# Shaping a nanobody against a bacterial DUF1456 protein

The target, a bacterial DUF1456 domain-containing protein: MKTNDILYKTSKALGLSEAEILEAYTLEGYEMDPKHLEALLKKRVDKDFVLCSYEELGMFLDGLVTLKRGPSPKKPGDDEAVELTNNLILKKLRIALELKEPETEIIFGLGDVTLSKQELKSLFRKEGHKNFKTCSDELLIAFLDGLDEFYYTGEEV

The starting binder, a 118-residue nanobody: QVQLQESGGGLVQPGGSLRLSCAASGSIDSIRHEGWYRQVPGKERELVATIRRNDKGVFADSARGRFTISRGNAKNTVYLQMNNLKPEDTAVYYCWSISREGPIDLTWGQGTQVTVSS

A model of the two together, with the target as the first chain:
Amino acid sequence: MKTNDILYKTSKALGLSEAEILEAYTLEGYEMDPKHLEALLKKRVDKDFVLCSYEELGMFLDGLVTLKRGPSPKKPGDDEAVELTNNLILKKLRIALELKEPETEIIFGLGDVTLSKQELKSLFRKEGHKNFKTCSDELLIAFLDGLDEFYYTGEEV
Amino acid sequence: QVQLQESGGGLVQPGGSLRLSCAASGSIDSIRHEGWYRQVPGKERELVATIRRNDKGVFADSARGRFTISRGNAKNTVYLQMNNLKPEDTAVYYCWSISREGPIDLTWGQGTQVTVSS
Repeated sequence: MKTNDILYKTSKALGLSEAEILEAYTLEGYEMDPKHLEALLKKRVDKDFVLCSYEELGMFLDGLVTLKRGPSPKKPGDDEAVELTNNLILKKLRIALELKEPETEIIFGLGDVTLSKQELKSLFRKEGHKNFKTCSDELLIAFLDGLDEFYYTGEEV
Repeated sequence: QVQLQESGGGLVQPGGSLRLSCAASGSIDSIRHEGWYRQVPGKERELVATIRRNDKGVFADSARGRFTISRGNAKNTVYLQMNNLKPEDTAVYYCWSISREGPIDLTWGQGTQVTVSS
């Protein structure tokens, strides 16, 4: 459910076609079945809904980095077997989209959250740092909503 | 390319009001988002206001309830209405825009000074 929402909102915000989502998985060495992907993108109330695993979400995000940036020697979280936290999700998206600090600040604002510069930096600090800030689910949703507004082209409205 | 020009700054007493204007020129059809930030000399900039599609404004806590943001009828102007001004509002105010002609391009204006002083 949360994982499905992140997959869907990210894909919608970036205007990704089904083919581009599948390409992200292929770039990570995973052959995603198009019918399975369609099920991952359904709403929870749909009879064909399938829960997206954190592994499936992680592969999508890593594939998105490669799709947008090209091959890279390291991705966020490669150094150890860590959970796919909201902070790591933010980090992967920032890298994939080459978002600088001003753009990231504006994206949060478009999602109805105004962060101080210190708060923004704290979201991207290494876990365990004294100033580390945990990204809540609400804060991540605000970022994804802001991302949808940020990349809005006018075609849907 | 987009160019931005701020106006409307000045000296005002505490409790007063100012209306800042941001005029955009050039490739204005490529503009997707606009807003304001401010900077006190020697300090980091603060994002003050963002205007969303459908003209809803989002504001920093320090500005919420006192400031409003709007677009002009001509679509090339954004206004920041600042009411009940306080000395801590003293800063250079910059408008910004996000345009998309390909890559995302964040543009800043030249700035306009707002001074709130007795």

Numbering runs sequentially along each chain, with no antibody scheme. Every structure and binding outcome here is a computational prediction, and none comes from an assay.

The site is largely helical. Target Ile106, Leu110, Phe150 and Tyr151 offer hydrophobic surface, which the binder covers with His33 in CDR1, Thr50 in CDR2, and Trp96, Ile98, Ile104 and Leu106 in CDR3. Binder Arg52 and Arg53, in CDR2, form salt bridges with target Asp112 and Glu149, respectively.

Each trial mutates the current lead, the best binder so far.

## CDR2 and the aromatic patch

Q: Is the effect of arginine 32 to alanine plus threonine 50 to arginine on affinity positive, negative or null?

A: Strongly negative, by prediction. Binder Arg32 only grazes the target, while Thr50 rests on target Leu110. A long, charged arginine may fit that hydrophobic spot poorly, but the variant has no reliable pose to check.

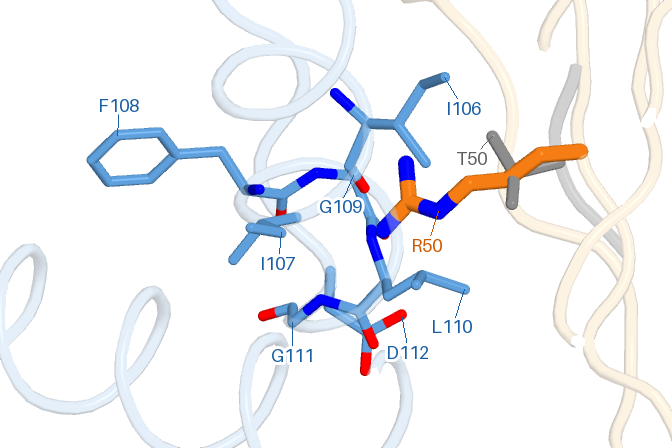
Threonine 50 to arginine, overlaid on the earlier pose near target Ile106 and Leu110, with the old side chain gray, the new one orange and target residues blue. Only one of the repeated predictions is pictured each time, with dashes for its possible hydrogen bonds; some don't hold up in repeat predictions, and the text doesn't count them.

Q: Should arginine 52 to tryptophan and isoleucine 104 to glycine go into affinity maturation?

A: No; they seem to undermine predicted binding severely. Tryptophan cannot replace the salt bridge to target Asp112, and glycine has no side chain to cover target Phe150 and Tyr151. With no dependable pose, either loss could be responsible.

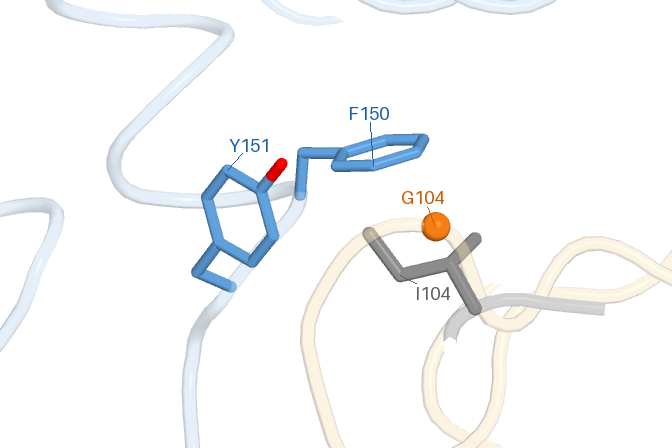
Isoleucine 104 to glycine, beside target Phe150 and Tyr151.

Q: Would the nanobody bind better or worse after arginine 32 to leucine, arginine 52 to lysine, lysine 56 to arginine and isoleucine 104 to tyrosine?

A: Better, in the prediction, and all four carry forward. Binder Lys52 keeps the bridge to target Asp112 and also meets target Leu110, hydrogen bonding to its backbone. Binder Tyr104 brings a ring to target Phe150 and Tyr151. Positions 32 and 56 make little contact, though no mutation can be credited alone.

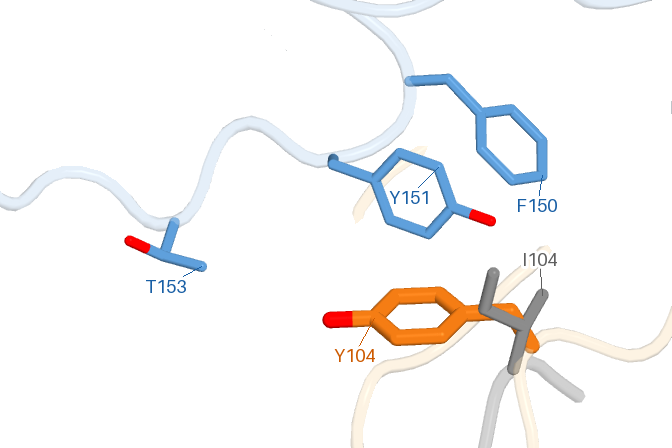
Isoleucine 104 to tyrosine, with target Phe150, Tyr151 and Thr153.

Q: Would a variant with lysine 52 to phenylalanine and tyrosine 104 to leucine bind more weakly than the current lead, or more strongly?

A: Much more weakly, the prediction suggests. No trustworthy pose emerges. Phenylalanine lacks the charge that pairs with target Asp112, and leucine takes away the ring lying against target Phe150 and Tyr151, so both are plausible costs.

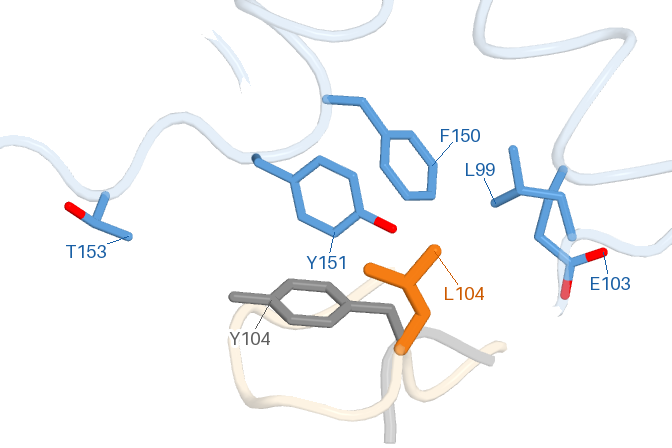
Tyrosine 104 to leucine, overlaid on the earlier pose near target Phe150 and Tyr151.

## Around target Glu149 and Tyr152

Q: Could histidine 33 to leucine and arginine 53 to asparagine give the binder a tighter hold?

A: No, the expected hold is far looser. In the current lead, His33 hydrogen bonds to the backbone of target Glu149 and Phe150, and binder Arg53 pairs with that glutamate. Leucine's side chain cannot hydrogen bond and asparagine is uncharged, which may explain why the variant cannot be placed reliably.

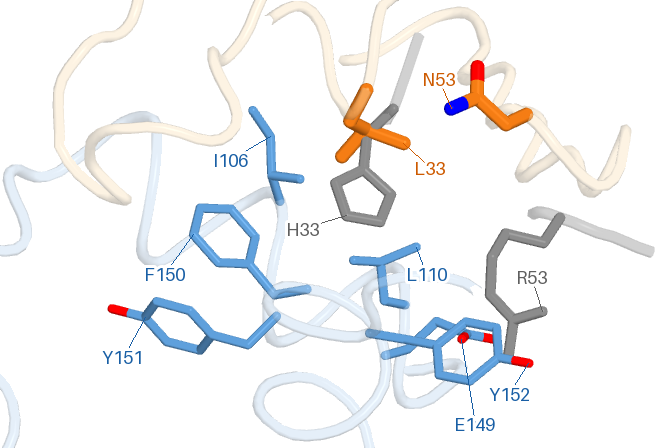
Histidine 33 to leucine and arginine 53 to asparagine, near target Leu110, Glu149, Phe150 and Tyr152.

Q: In which direction, if any, does binding move with arginine 53 to proline and tyrosine 104 to phenylalanine?

A: Steeply downward, as computed. Binder Phe104 keeps the aromatic packing and also reaches target Leu99. Binder Pro53 still touches target Tyr152 but loses target Glu149. Proline also constrains the backbone, making it the likelier cause.

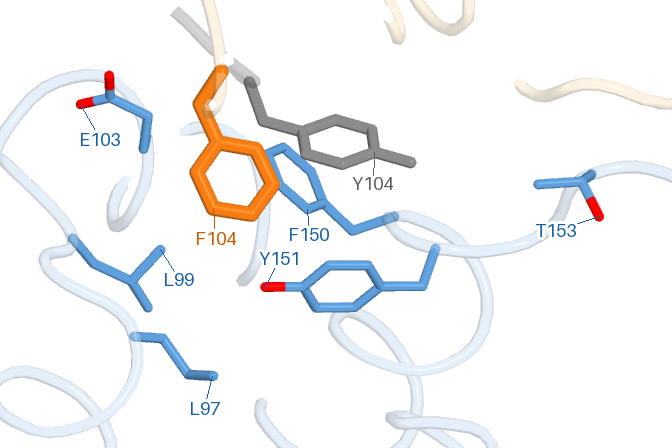
Tyrosine 104 to phenylalanine, among target Leu99, Phe150 and Tyr151.

Q: Do leucine 32 to asparagine and glutamate 101 to glycine have a positive, negative or null effect on affinity?

A: Positive, by prediction, so both join the current lead. Where leucine only brushes the surface, binder Asn32 hydrogen bonds to the backbone of target Tyr152. Binder Tyr104 gains a bond to the backbone of target Tyr151, while binder His33 loses target Phe150. Position 101 has no lasting contact either way, but removing its negative charge near an acidic site could help.

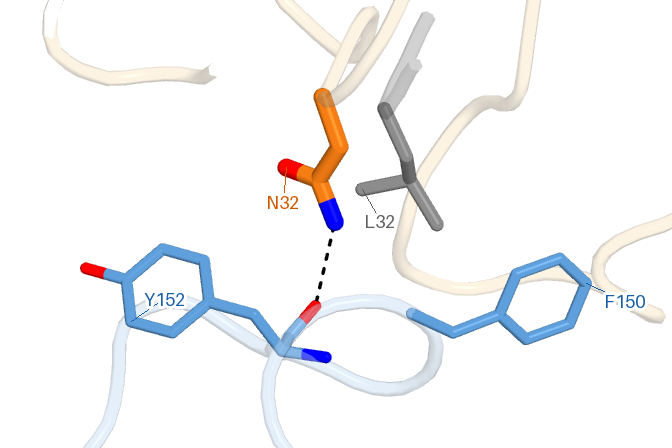
Leucine 32 to asparagine, beside target Phe150 and Tyr152.

Q: Should maturation take up asparagine 32 to glutamine, arginine 53 to serine, tyrosine 104 to valine and aspartate 105 to glutamate?

A: No; modelled binding suffers badly. Binder Gln32 and Val104 give up hydrogen bonds to the target backbone around Tyr151 and Tyr152. Binder Ser53 hydrogen bonds to target Glu149 but cannot form the salt bridge, and binder position 105 stays unengaged. Several losses probably add up.

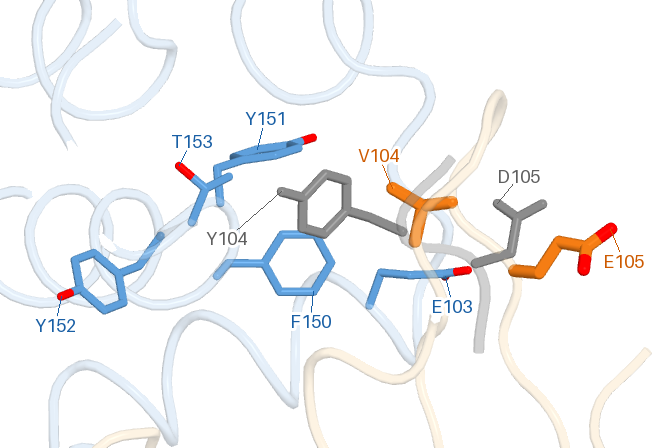
Tyrosine 104 to valine and aspartate 105 to glutamate, near target Glu103, Phe150 and Tyr151.

## Along the target's Ile106 helix

Q: Is binding better or worse after threonine 50 to asparagine and leucine 106 to alanine?

A: Far worse, according to the prediction. Binder Thr50 hardly reaches target Leu110 in the current lead, whereas binder Leu106 lies across target Pro102, Glu103 and Ile106. Alanine may leave that surface uncovered, though there is no reliable pose to confirm it.

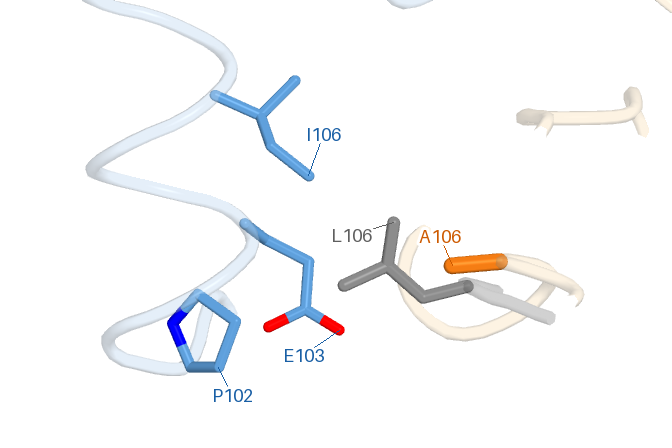
Leucine 106 to alanine, facing target Pro102, Glu103 and Ile106.

Q: Would arginine 53 to lysine, phenylalanine 59 to tyrosine, arginine 100 to lysine and leucine 106 to tryptophan make a weaker or stronger binder?

A: Much weaker, as modelled. Binder Tyr59 and Lys100 preserve their predecessors' contacts, and Trp106 adds a hydrogen bond to target Glu103. However, binder Lys53 lacks the salt bridge to target Glu149, and binder Ile98 leaves target Ile106. The bulky tryptophan may disturb neighbouring packing.

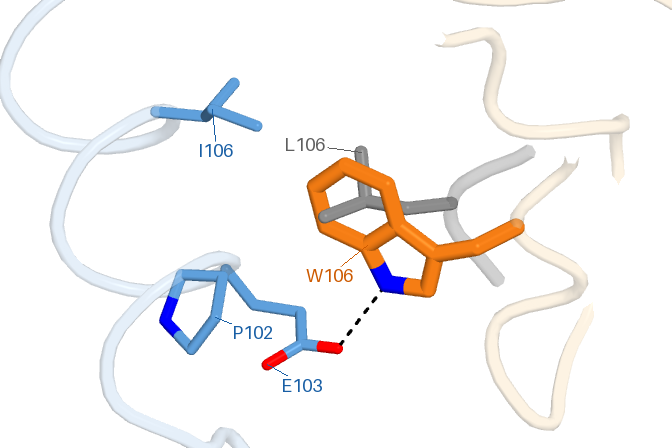
Leucine 106 to tryptophan, facing target Pro102, Glu103 and Ile106.

Q: Could asparagine 32 to glycine and valine 58 to threonine tighten the hold?

A: No, the predicted hold is much looser. Binder Thr58 keeps valine's contact with target Gly109 and adds hydrogen bonds to that residue's backbone and to target Asp112. Binder Gly32 loses the bond to target Tyr152 and may make CDR1 too flexible. The contacts alone do not explain so large a drop.

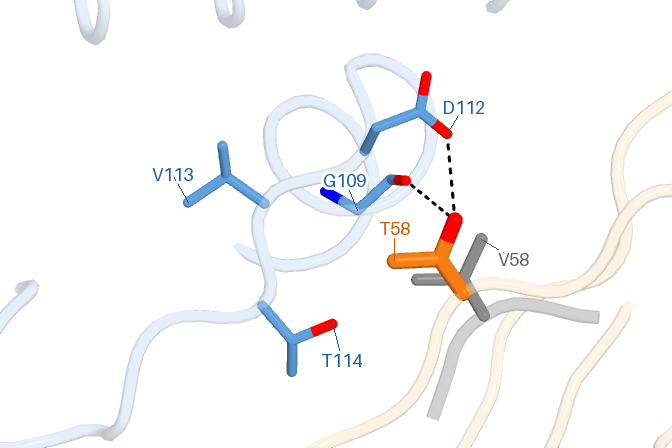
Valine 58 to threonine, near target Gly109, Asp112 and Thr114.

## CDR3 and its neighbours on the hydrophobic surface

Q: Which way, if any, does binding go with arginine 53 to valine and tryptophan 96 to leucine?

A: Downward: computed binding deteriorates. The binder shifts, with its Val53 out of touch with target Glu149 and Tyr152. Binder Leu96 only skims target Ile106, against which tryptophan sits snugly. Either shorter side chain could contribute.

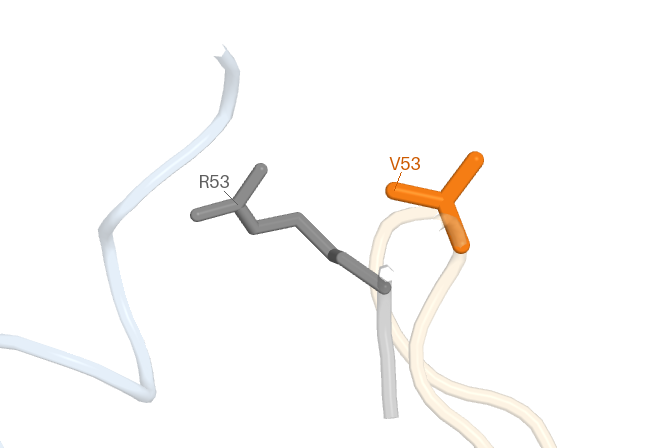
Arginine 53 to valine, with the old binder overlaid on the new pose and no target residue close enough to draw.

Q: Is the net effect of asparagine 32 to phenylalanine, histidine 33 to leucine, valine 58 to tyrosine and tyrosine 104 to valine positive, negative or null?

A: Strongly negative for predicted affinity. Binder Phe32, Leu33 and Val104 all touch target Phe150, but hydrogen bonds from these positions to the backbone of target Glu149, Tyr151 and Tyr152 disappear. Binder Tyr58 gains a bond to target Thr114, apparently too little to compensate.

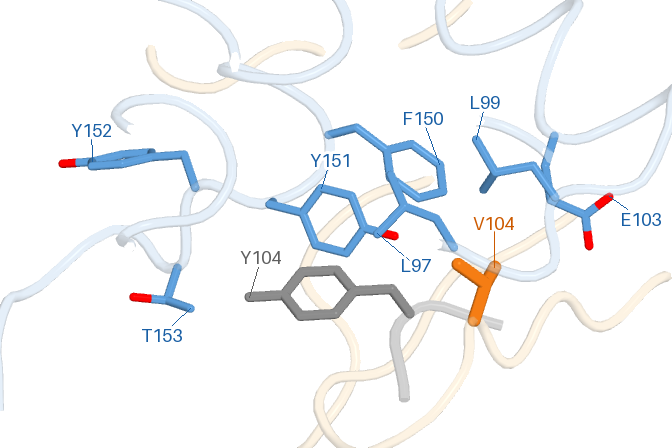
Tyrosine 104 to valine, among target Glu103, Phe150, Tyr151 and Tyr152.

Q: Should asparagine 54 to aspartate and tryptophan 96 to leucine go into affinity maturation?

A: Yes; they boost predicted binding, and both carry forward. Here binder Leu96 stays against target Ile106, and position 54 has no lasting contact before or after. Binder His33 regains target Phe150 but loses its bond to target Glu149, and binder Asn32 loses its bond to target Tyr152. These exchanges do not clearly explain the gain. Since leucine is tolerated here, Val53 becomes the likelier problem in the earlier pairing.

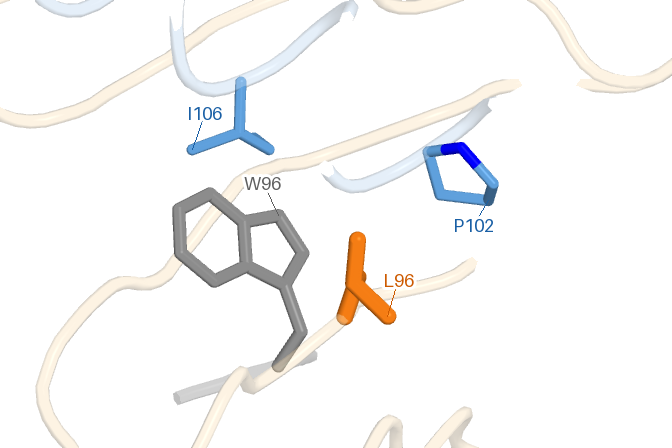
Tryptophan 96 to leucine, beside target Pro102 and Ile106.

Q: Would the nanobody bind better or worse after lysine 52 to tyrosine and isoleucine 98 to alanine?

A: Far worse, by computation. No credible pose appears. Tyrosine cannot supply the salt bridge to target Asp112, and alanine is probably too short to span target Glu103, Ile106 and Phe150 as isoleucine does.

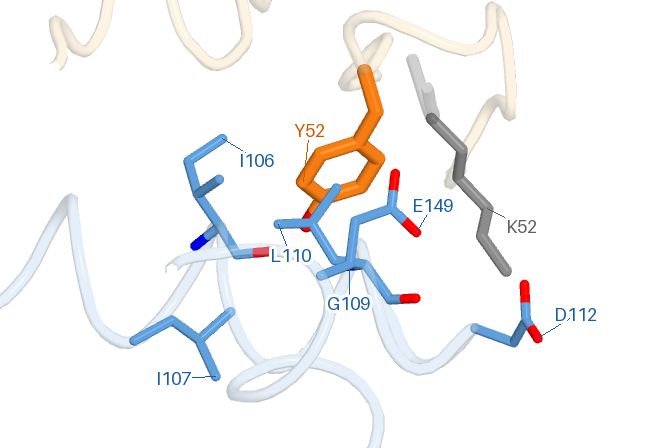
Lysine 52 to tyrosine, overlaid on the earlier pose near target Leu110, Asp112 and Glu149.

Q: Would isoleucine 51 to leucine plus tyrosine 104 to glycine make binding weaker or stronger?

A: Probably neither; predicted binding is roughly equal, and the current lead stays. Binder position 51 only grazes target Leu110 either way. Binder Gly104 abandons target Phe150 and Tyr151, while binder Pro103 finds target Glu98. The loop may compensate by rearranging, but the contacts leave this tolerance largely unexplained.

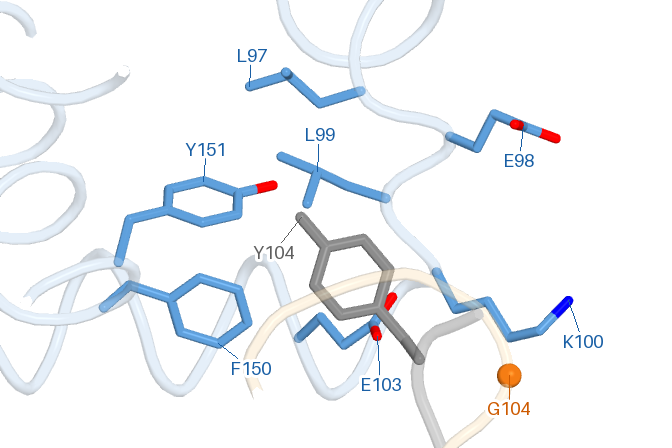
Tyrosine 104 to glycine, near target Glu98, Glu103, Phe150 and Tyr151.

## The whole interface

The best design, predicted to bind far better than the start, carries Asn32, Lys52, Asp54, Arg56, Leu96, Gly101 and Tyr104.

Its sequence: QVQLQESGGGLVQPGGSLRLSCAASGSIDSINHEGWYRQVPGKERELVATIKRDDRGVFADSARGRFTISRGNAKNTVYLQMNNLKPEDTAVYYCLSISRGGPYDLTWGQGTQVTVSS

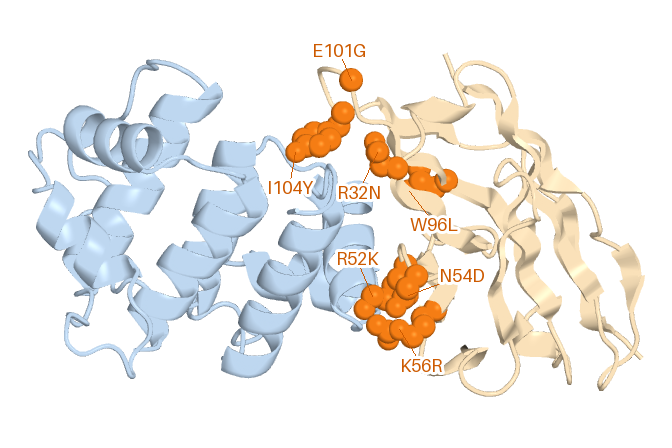
The final complex, with the target pale blue, the binder pale orange and side chains that differ from the start as orange spheres.

The interface is modelled with confidence and includes the framework: binder Tyr37 hydrogen bonds to target Glu105, and binder Glu44 pairs with target Lys121.

The predictions favor positive side chains in CDR2 facing the target's acids. Binder Lys52 and Arg56 both end up bridging to target Asp112. Binder Arg53 lies against target Glu149 and Tyr152, and although its salt bridge is absent from the final model, every variant replacing it fares worse.

Over target Pro102, Ile106, Leu110 and Phe150, they favor a compact Thr50, medium aliphatic side chains at binder positions 96, 98 and 106, and His33, which can both pack and hydrogen bond. Binder Tyr104 suits the aromatic patch but appears dispensable in at least one setting.

They argue against aromatics at binder position 52, leucine at 33, alanine at 98 or 106, and replacing Thr50 or Arg53. Every trial combines mutations, so each of these preferences remains an inference.